Engineer: What surface does this nanobody cover on its target, a nucleoid-associated protein from Planctomycetota?

Target: MFKGLGNLGNIASMVGKLQEIPQKMQELNDQMRSERVSASSSCNHVEVVMNGIGEVQSVEIAPEILGVGGSEVVAPEDLQHAIRDATNAAGAAAKQLYASAISQLASDMDLNMPGVDGLLTSLTGGNG

Starting nanobody: EVQLVESGGGLVQAGGSLRLFCAASGFEVSDSDMAWLRQAPGKRREWVATIDTDGDTYYADSVKDRFTISRDNAKNTVSLQMNSLKPEDTAIYFCARVFTPDTVRGPLMAYYWGQGTQVTVSS

A model of the two together, with the target as the first chain:
């Protein structure tokens, strides 16, 4: 937090750090595309995998709930709810991962201001 | 950079022991529930053990009393001590950060996981 005009050296240093942000955000987003989060339903019958920017990479549905192998077939509504819940949980995990990465980037760049992670997210258009 | 790097895997005889290590960077292991997952060949990924932010530990029935999860906050690491290993413990073991999103209810589990370390238990 700057404390008035007497801190012009600190302001100049902050401007220099801010000029690096576009490249650093690109690198962060590229890293997040390579990261994986997953969520699965309670019986491990549905798993959704996303990357760190919220793009779905895979959806796995256990064959037994579709009747393969003579197992119990679930109602269509139960399968739909499991897919939605796993997708939403994986999406929430992706948001948390991205938020952690933004906070780490701000710390690594010595950007010690309240709300800077929210600002950085806004500059990139946010994560999904 | 947010990262989880597993190590300590290898080949071991049935009845033997291994200790797995997970080095975390980009976040504090003390601020998250941390878990180990595993994936045997041709199988879906399954949960093995969790240590929560309070230090309480939880285990899958198949590994209870044989495996111990622990956390070293000073080194920012998580470990899995595996004793009395069986051939069915053969798998890739993943260190995982557990997410507890506000909007997820019930028994859903969400994870960020590393690249894994191979554990092979020969009979």
């Amino acid at each position: 937090m700057f404390k008035g005009l007497g801190n012009l050296g600190n302001i100049a240093s902050m401007v220099g750090k801010l000029q690096e942000i576009p490249q650093k955000m690109q690198e962060l987003n590229d890293q997040m595309r390579s990261e994986r989060v997953s969520a699965s339903s309670s019986c491990n019958h549905v798993e959704v995998v996303m990357n760190g920017i919220g793009e779905v990479q895979s959806v796995e549905i256990a064959p037994e709930i579709l009747g393969v192998g003579g197992s119990e077939v679930v109602a269509p509504e139960d399968l739909q709810h499991a897919i939605r819940d796993a997708t939403n949980a994986a999406g929430a995990a992706a948001k948390q991962l991205y938020a952690s990465a933004i906070s780490q980037l701000a710390s690594d760049m010595d950007l010690n201001m309240p709300g800077v992670d929210g600002l950085l997210t806004s500059l990139t258009g946010g994560n999904g | 950079e947010v990262q989880l790097v597993e190590s300590g895997g290898g080949l071991v005889q049935a009845g033997g022991s291994l200790r797995l290590f997970c080095a975390a960077s980009g976040f504090e292991v003390s601020d998250s529930d941390m878990a180990w997952l595993r994936q045997a060949p041709g199988k879906r990924r399954e949960w093995v053990a969790t240590i929560d932010t309070d230090g309480d530990t939880y285990y899958a029935d198949s590994v209870k009393d044989r495996f111990t999860i622990s956390r070293d906050n000073a080194k920012n690491t998580v470990s899995l001590q595996m004793n009395s290993l069986k051939p069915e413990d053969t798998a890739i073991y993943f260190c995982a950060r557990v997410f507890t999103p506000d909007t997820v209810r019930g028994p859903l589990m969400a994870y960020y996981w590393g690249q894994g370390t191979q554990v092979t238990v020969s009979s």

Analyst: It covers an exposed strand edge and the alanine-rich helix beside it, mostly through CDR3. Numbering runs sequentially along each chain. All structures and effects are computed rather than measured, with each effect resting on a model's assessment of the interface.

Engineer: What happens with binder Gly26 to Tyr and Val104 to Pro?

Analyst: Computed binding goes up, making this the working design. In CDR1, Tyr26 rests against target Gln104, which glycine only grazes. In CDR3, Pro104 brushes target Asp85, whereas valine has no stable partner. Either mutation could be responsible.

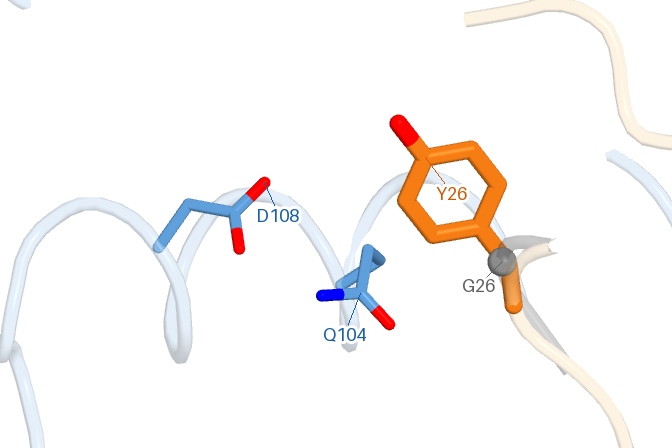
Gly26 to Tyr near target Gln104 and Asp108, with old side chains gray, new ones orange and target residues blue. Each close-up shows one of several predicted models, with close polar atoms joined by dashes; the text counts only contacts that most of the models share.

Engineer: And Tyr26 to Phe, Arg105 to His and Tyr111 to Ala?

Analyst: That mutant is predicted to bind worse. Phe26 still meets target Gln104, and Ala111 keeps the backbone hydrogen bond to target Ser38. His105 trades arginine's salt bridge with target Asp85 for a hydrogen bond, perhaps a weaker attraction.

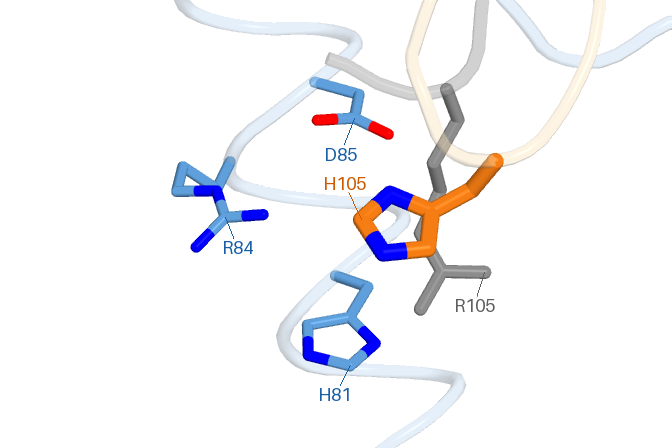
Arg105 to His near target His81, Arg84 and Asp85.

Engineer: What about Thr103 to Asp with Pro104 to Asn?

Analyst: Computed binding drops sharply, and no reliable pose emerges. Both original residues lie near target Asp85, so charge repulsion or a floppier loop might contribute.

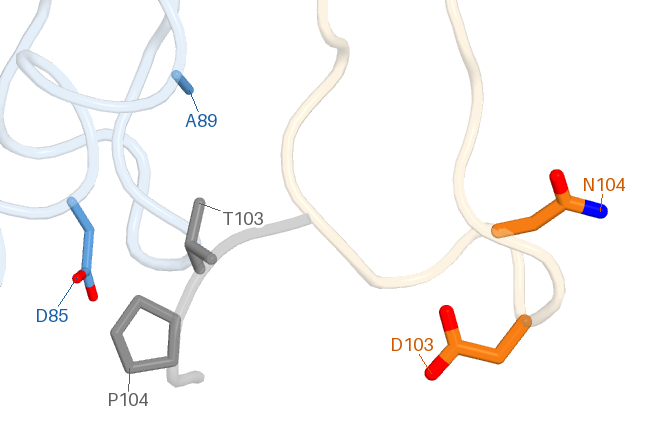
Thr103 to Asp and Pro104 to Asn, overlaid on the earlier pose near target Asp85 and Ala89.

Engineer: Thr103 to Pro, Tyr111 to Trp and Tyr112 to Arg?

Analyst: Together they are predicted to be strongly deleterious. The binder cannot be placed confidently, so its new contacts are unknown. It gives up Tyr112, which hydrogen-bonds to target Glu35 and covers target Val37 and Leu97.

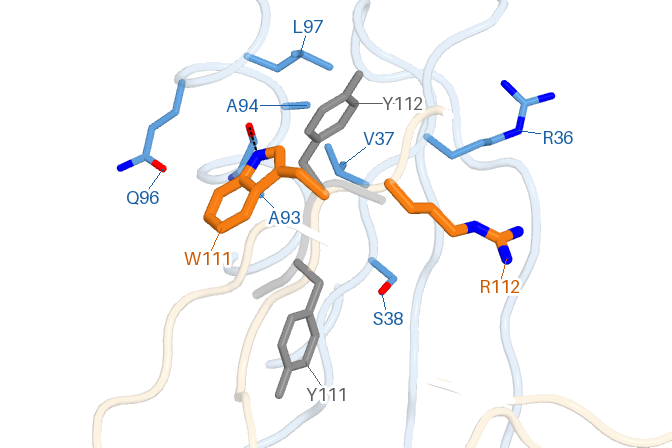
Tyr111 to Trp and Tyr112 to Arg near target Arg36, Val37, Ser38 and Leu97.

Engineer: How about Tyr26 to Thr with Tyr112 to His?

Analyst: This mutant is predicted to bind far more weakly, and its pose shifts. Thr26 loses target Gln104. His112 keeps the hydrogen bond to target Glu35 but leaves Val37 and Leu97, suggesting that this hydrophobic patch matters.

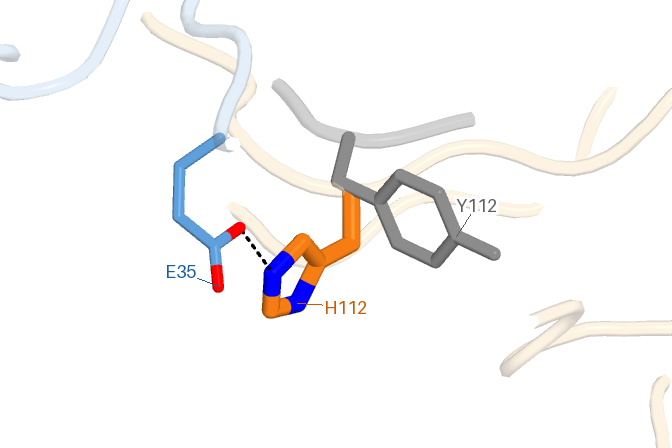
Tyr112 to His near target Glu35, with the old binder overlaid on the new pose.

Engineer: Leu108 to Tyr, Tyr111 to Val and Tyr112 to Phe?

Analyst: Computed binding falls steeply. Tyr108 adds a hydrogen bond to target Asp85, and Val111 preserves the backbone pairing. However, Phe112 lacks the hydroxyl that bonds to target Glu35, and binder Trp113 loses its bond to target Ser38. Those losses may outweigh the gain.

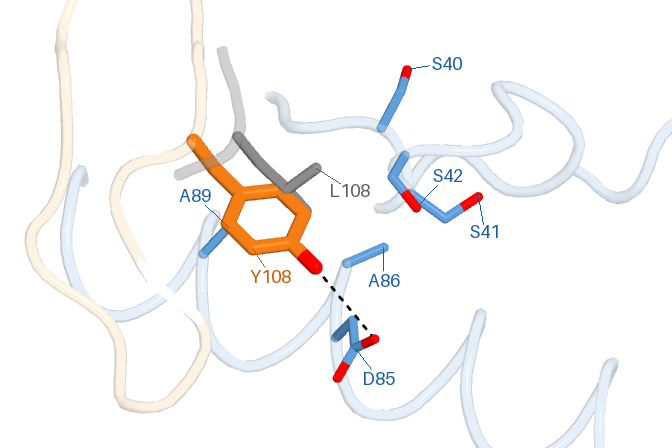
Leu108 to Tyr near target Ser41, Ser42, Asp85 and Ala89.

Engineer: What do Pro101 to Met and Thr103 to Arg do?

Analyst: They are predicted to weaken binding greatly. Pro101 sits against target Ala89 and Ala92, while neither replacement finds a lasting contact, which probably leaves the helix less well covered.

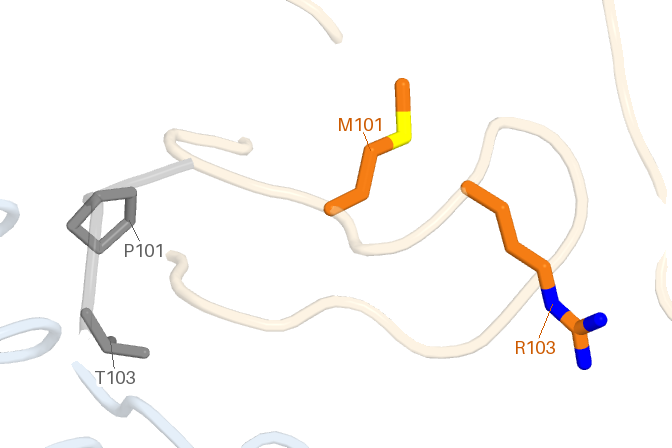
Pro101 to Met and Thr103 to Arg, with the old binder overlaid on the new pose and no target residue close enough to draw.

Engineer: And Tyr26 to His, Met109 to Leu and Tyr112 to Arg?

Analyst: The mutant is predicted to bind much worse. His26 loses target Gln104, while Leu109, like methionine, only skims the strand. Arg112 forms a salt bridge with target Glu35 but loses Val37, so charge pairing may be a poor substitute for the ring.

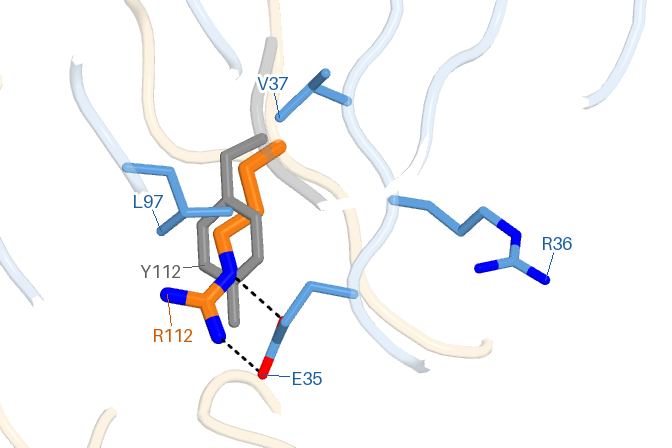
Tyr112 to Arg near target Glu35, Arg36, Val37 and Leu97.

Engineer: Glu28 to Ser, Ser32 to Asn and Pro101 to Arg?

Analyst: These are predicted to be beneficial, and all enter the working design. Arg101 lies against target Asn88 and Ala89, in place of proline's Ala89 and Ala92, and binder Arg97 gains a hydrogen bond to target Ser100. Neither CDR1 position has a steady contact before or after, though indirect effects are possible.

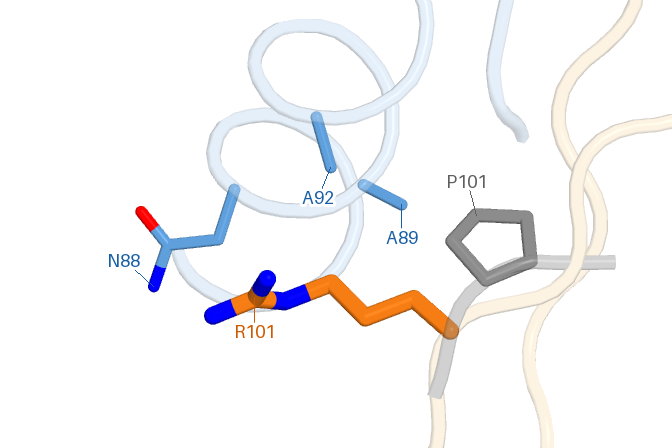
Pro101 to Arg near target Asn88, Ala89 and Ala92.

Engineer: What about Arg97 to Lys, Tyr111 to Arg and Tyr112 to Phe?

Analyst: Computed binding goes far down. Arg111 gains a salt bridge with target Glu47, but Lys97 loses the hydrogen bond to target Ser100, and Phe112 the one to Glu35. Even conservative swaps can remove polar contacts.

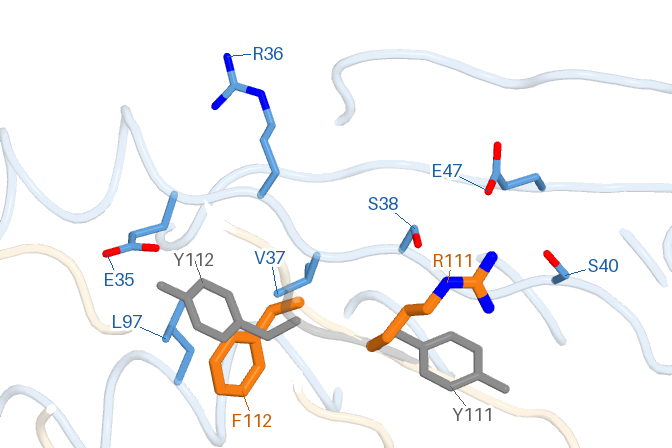
Tyr111 to Arg and Tyr112 to Phe near target Glu35, Val37, Glu47 and Leu97.

Engineer: Tyr26 to Gly with Arg101 to Tyr?

Analyst: This mutant is predicted to bind more tightly and becomes the working design. Tyr101 keeps target Asn88 and Ala89 and adds Ala92, plausibly because small alanines let a ring lie close to the helix. Gly26 gives up most contact with target Gln104, while binder Val2 gains contacts with target Gln31, Leu97 and Ser100.

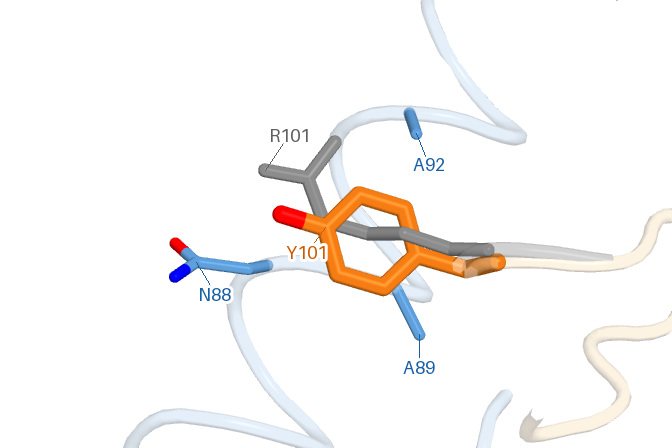
Arg101 to Tyr near target Asn88, Ala89 and Ala92.

Engineer: And Val29 to Ile, Tyr101 to Asp and Met109 to Leu?

Analyst: The set is predicted to be severely deleterious. Short, charged Asp101 merely grazes target Ala92, and the lost helix coverage is a likely cause. Binder position 29 still has no stable partner, and Leu109 only brushes target Ala39.

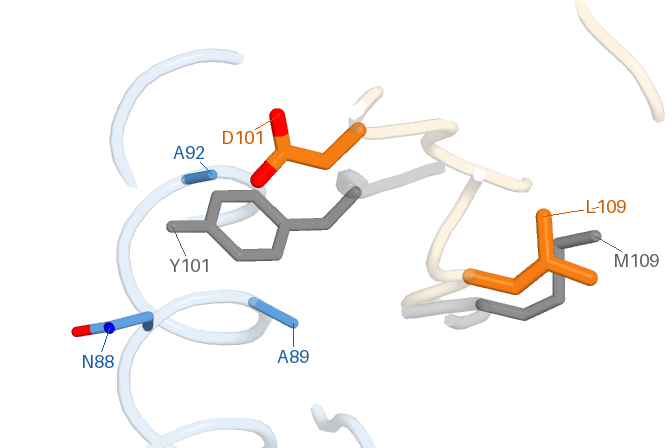
Tyr101 to Asp and Met109 to Leu, with target Asn88, Ala89 and Ala92.

Engineer: How do Phe99 to Tyr and Leu108 to Ile fare?

Analyst: They are predicted to be neutral, so the working design stays. Tyr99 keeps target Ala93 and Gln96, and Ile108 keeps Ser41, Asp85 and Ala89 while losing Ser42. Similar shapes seem to serve similarly here.

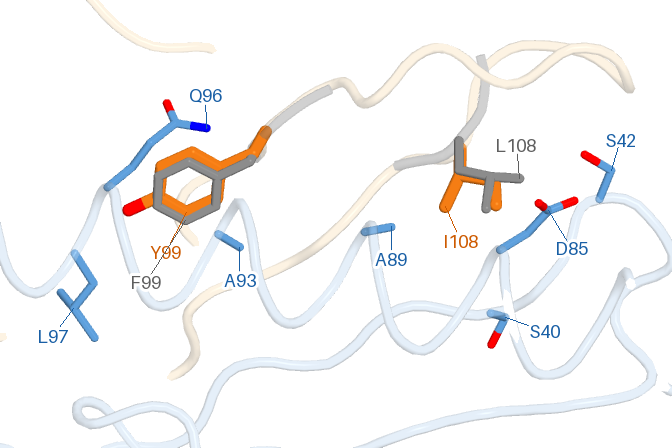
Leu108 to Ile and Phe99 to Tyr near target Asp85, Ala89, Ala93 and Gln96.

Engineer: Phe99 to Leu, Leu108 to Asn and Ala110 to Thr?

Analyst: Computed binding plunges, leaving no trustworthy pose to explain why. The original residues contact target Ala93, Ala89 and Ala39 respectively, so disrupted nonpolar packing is one possibility.

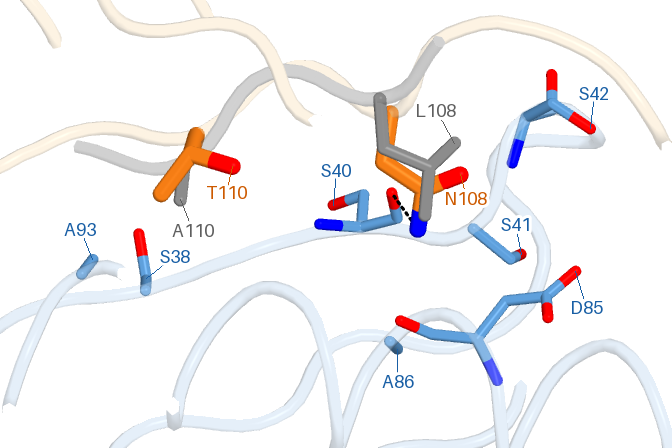
Leu108 to Asn and Ala110 to Thr near target Ser38, Ser41, Asp85 and Ala93.

Engineer: What about Tyr101 to Glu with Arg105 to Gly?

Analyst: Computed binding is about unchanged, and neither mutation is kept. Glu101 loses target Asn88 but retains Ala89 and Ala92 and hydrogen-bonds to Gln96. Gly105 replaces the salt bridge to target Asp85 with a backbone hydrogen bond, while binder Arg44 gains a salt bridge with target Glu64. Gains and losses may cancel.

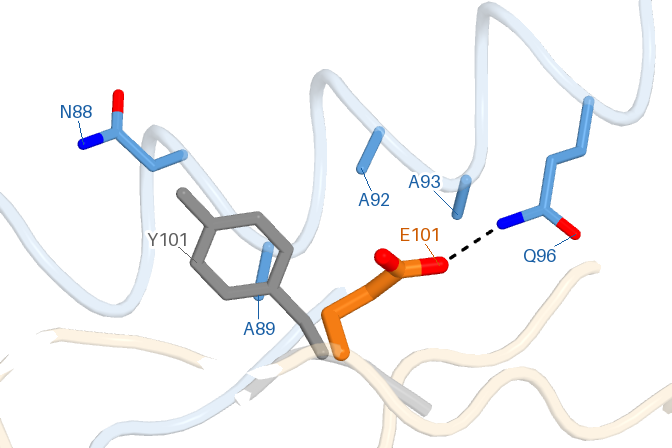
Tyr101 to Glu near target Asn88, Ala89, Ala92 and Gln96.

Engineer: Which design comes out best overall?

Analyst: The working design with Ser28, Asn32, Tyr101 and Pro104, which is predicted to bind far better than the start.

Its sequence: EVQLVESGGGLVQAGGSLRLFCAASGFSVSDNDMAWLRQAPGKRREWVATIDTDGDTYYADSVKDRFTISRDNAKNTVSLQMNSLKPEDTAIYFCARVFTYDTPRGPLMAYYWGQGTQVTVSS

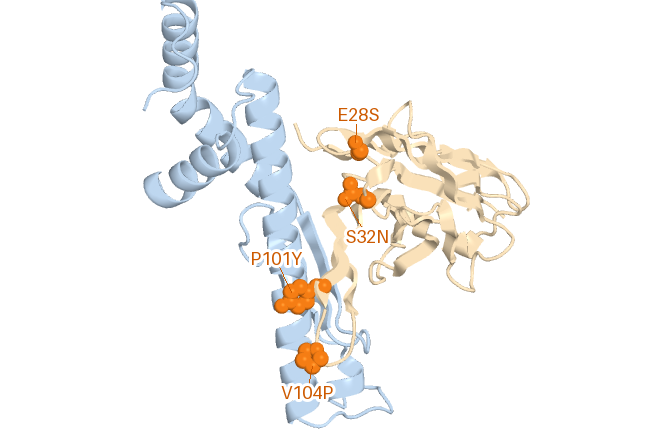
The final complex, with the target pale blue, the binder pale orange and side chains differing from the start as orange spheres.

Engineer: So what does this target want from a binder?

Analyst: The predictions favor backbone pairing from binder positions 111 and 113 to the target strand, with close packing along the helix. They favor Tyr112, whose hydroxyl reaches target Glu35 while its ring covers Val37 and Leu97, and Arg97 opposite target Ser100. Elsewhere in the binder, they favor an aromatic at 99, leucine or isoleucine at 108, and a residue at 101 that stays against the helix, as tyrosine does.

They argue against replacing binder Tyr112 or Thr103, and against aspartate or methionine at 101. Mutants altering Met109 or Tyr111 also lose computed binding. Since every mutant combines mutations, each of these preferences remains an inference.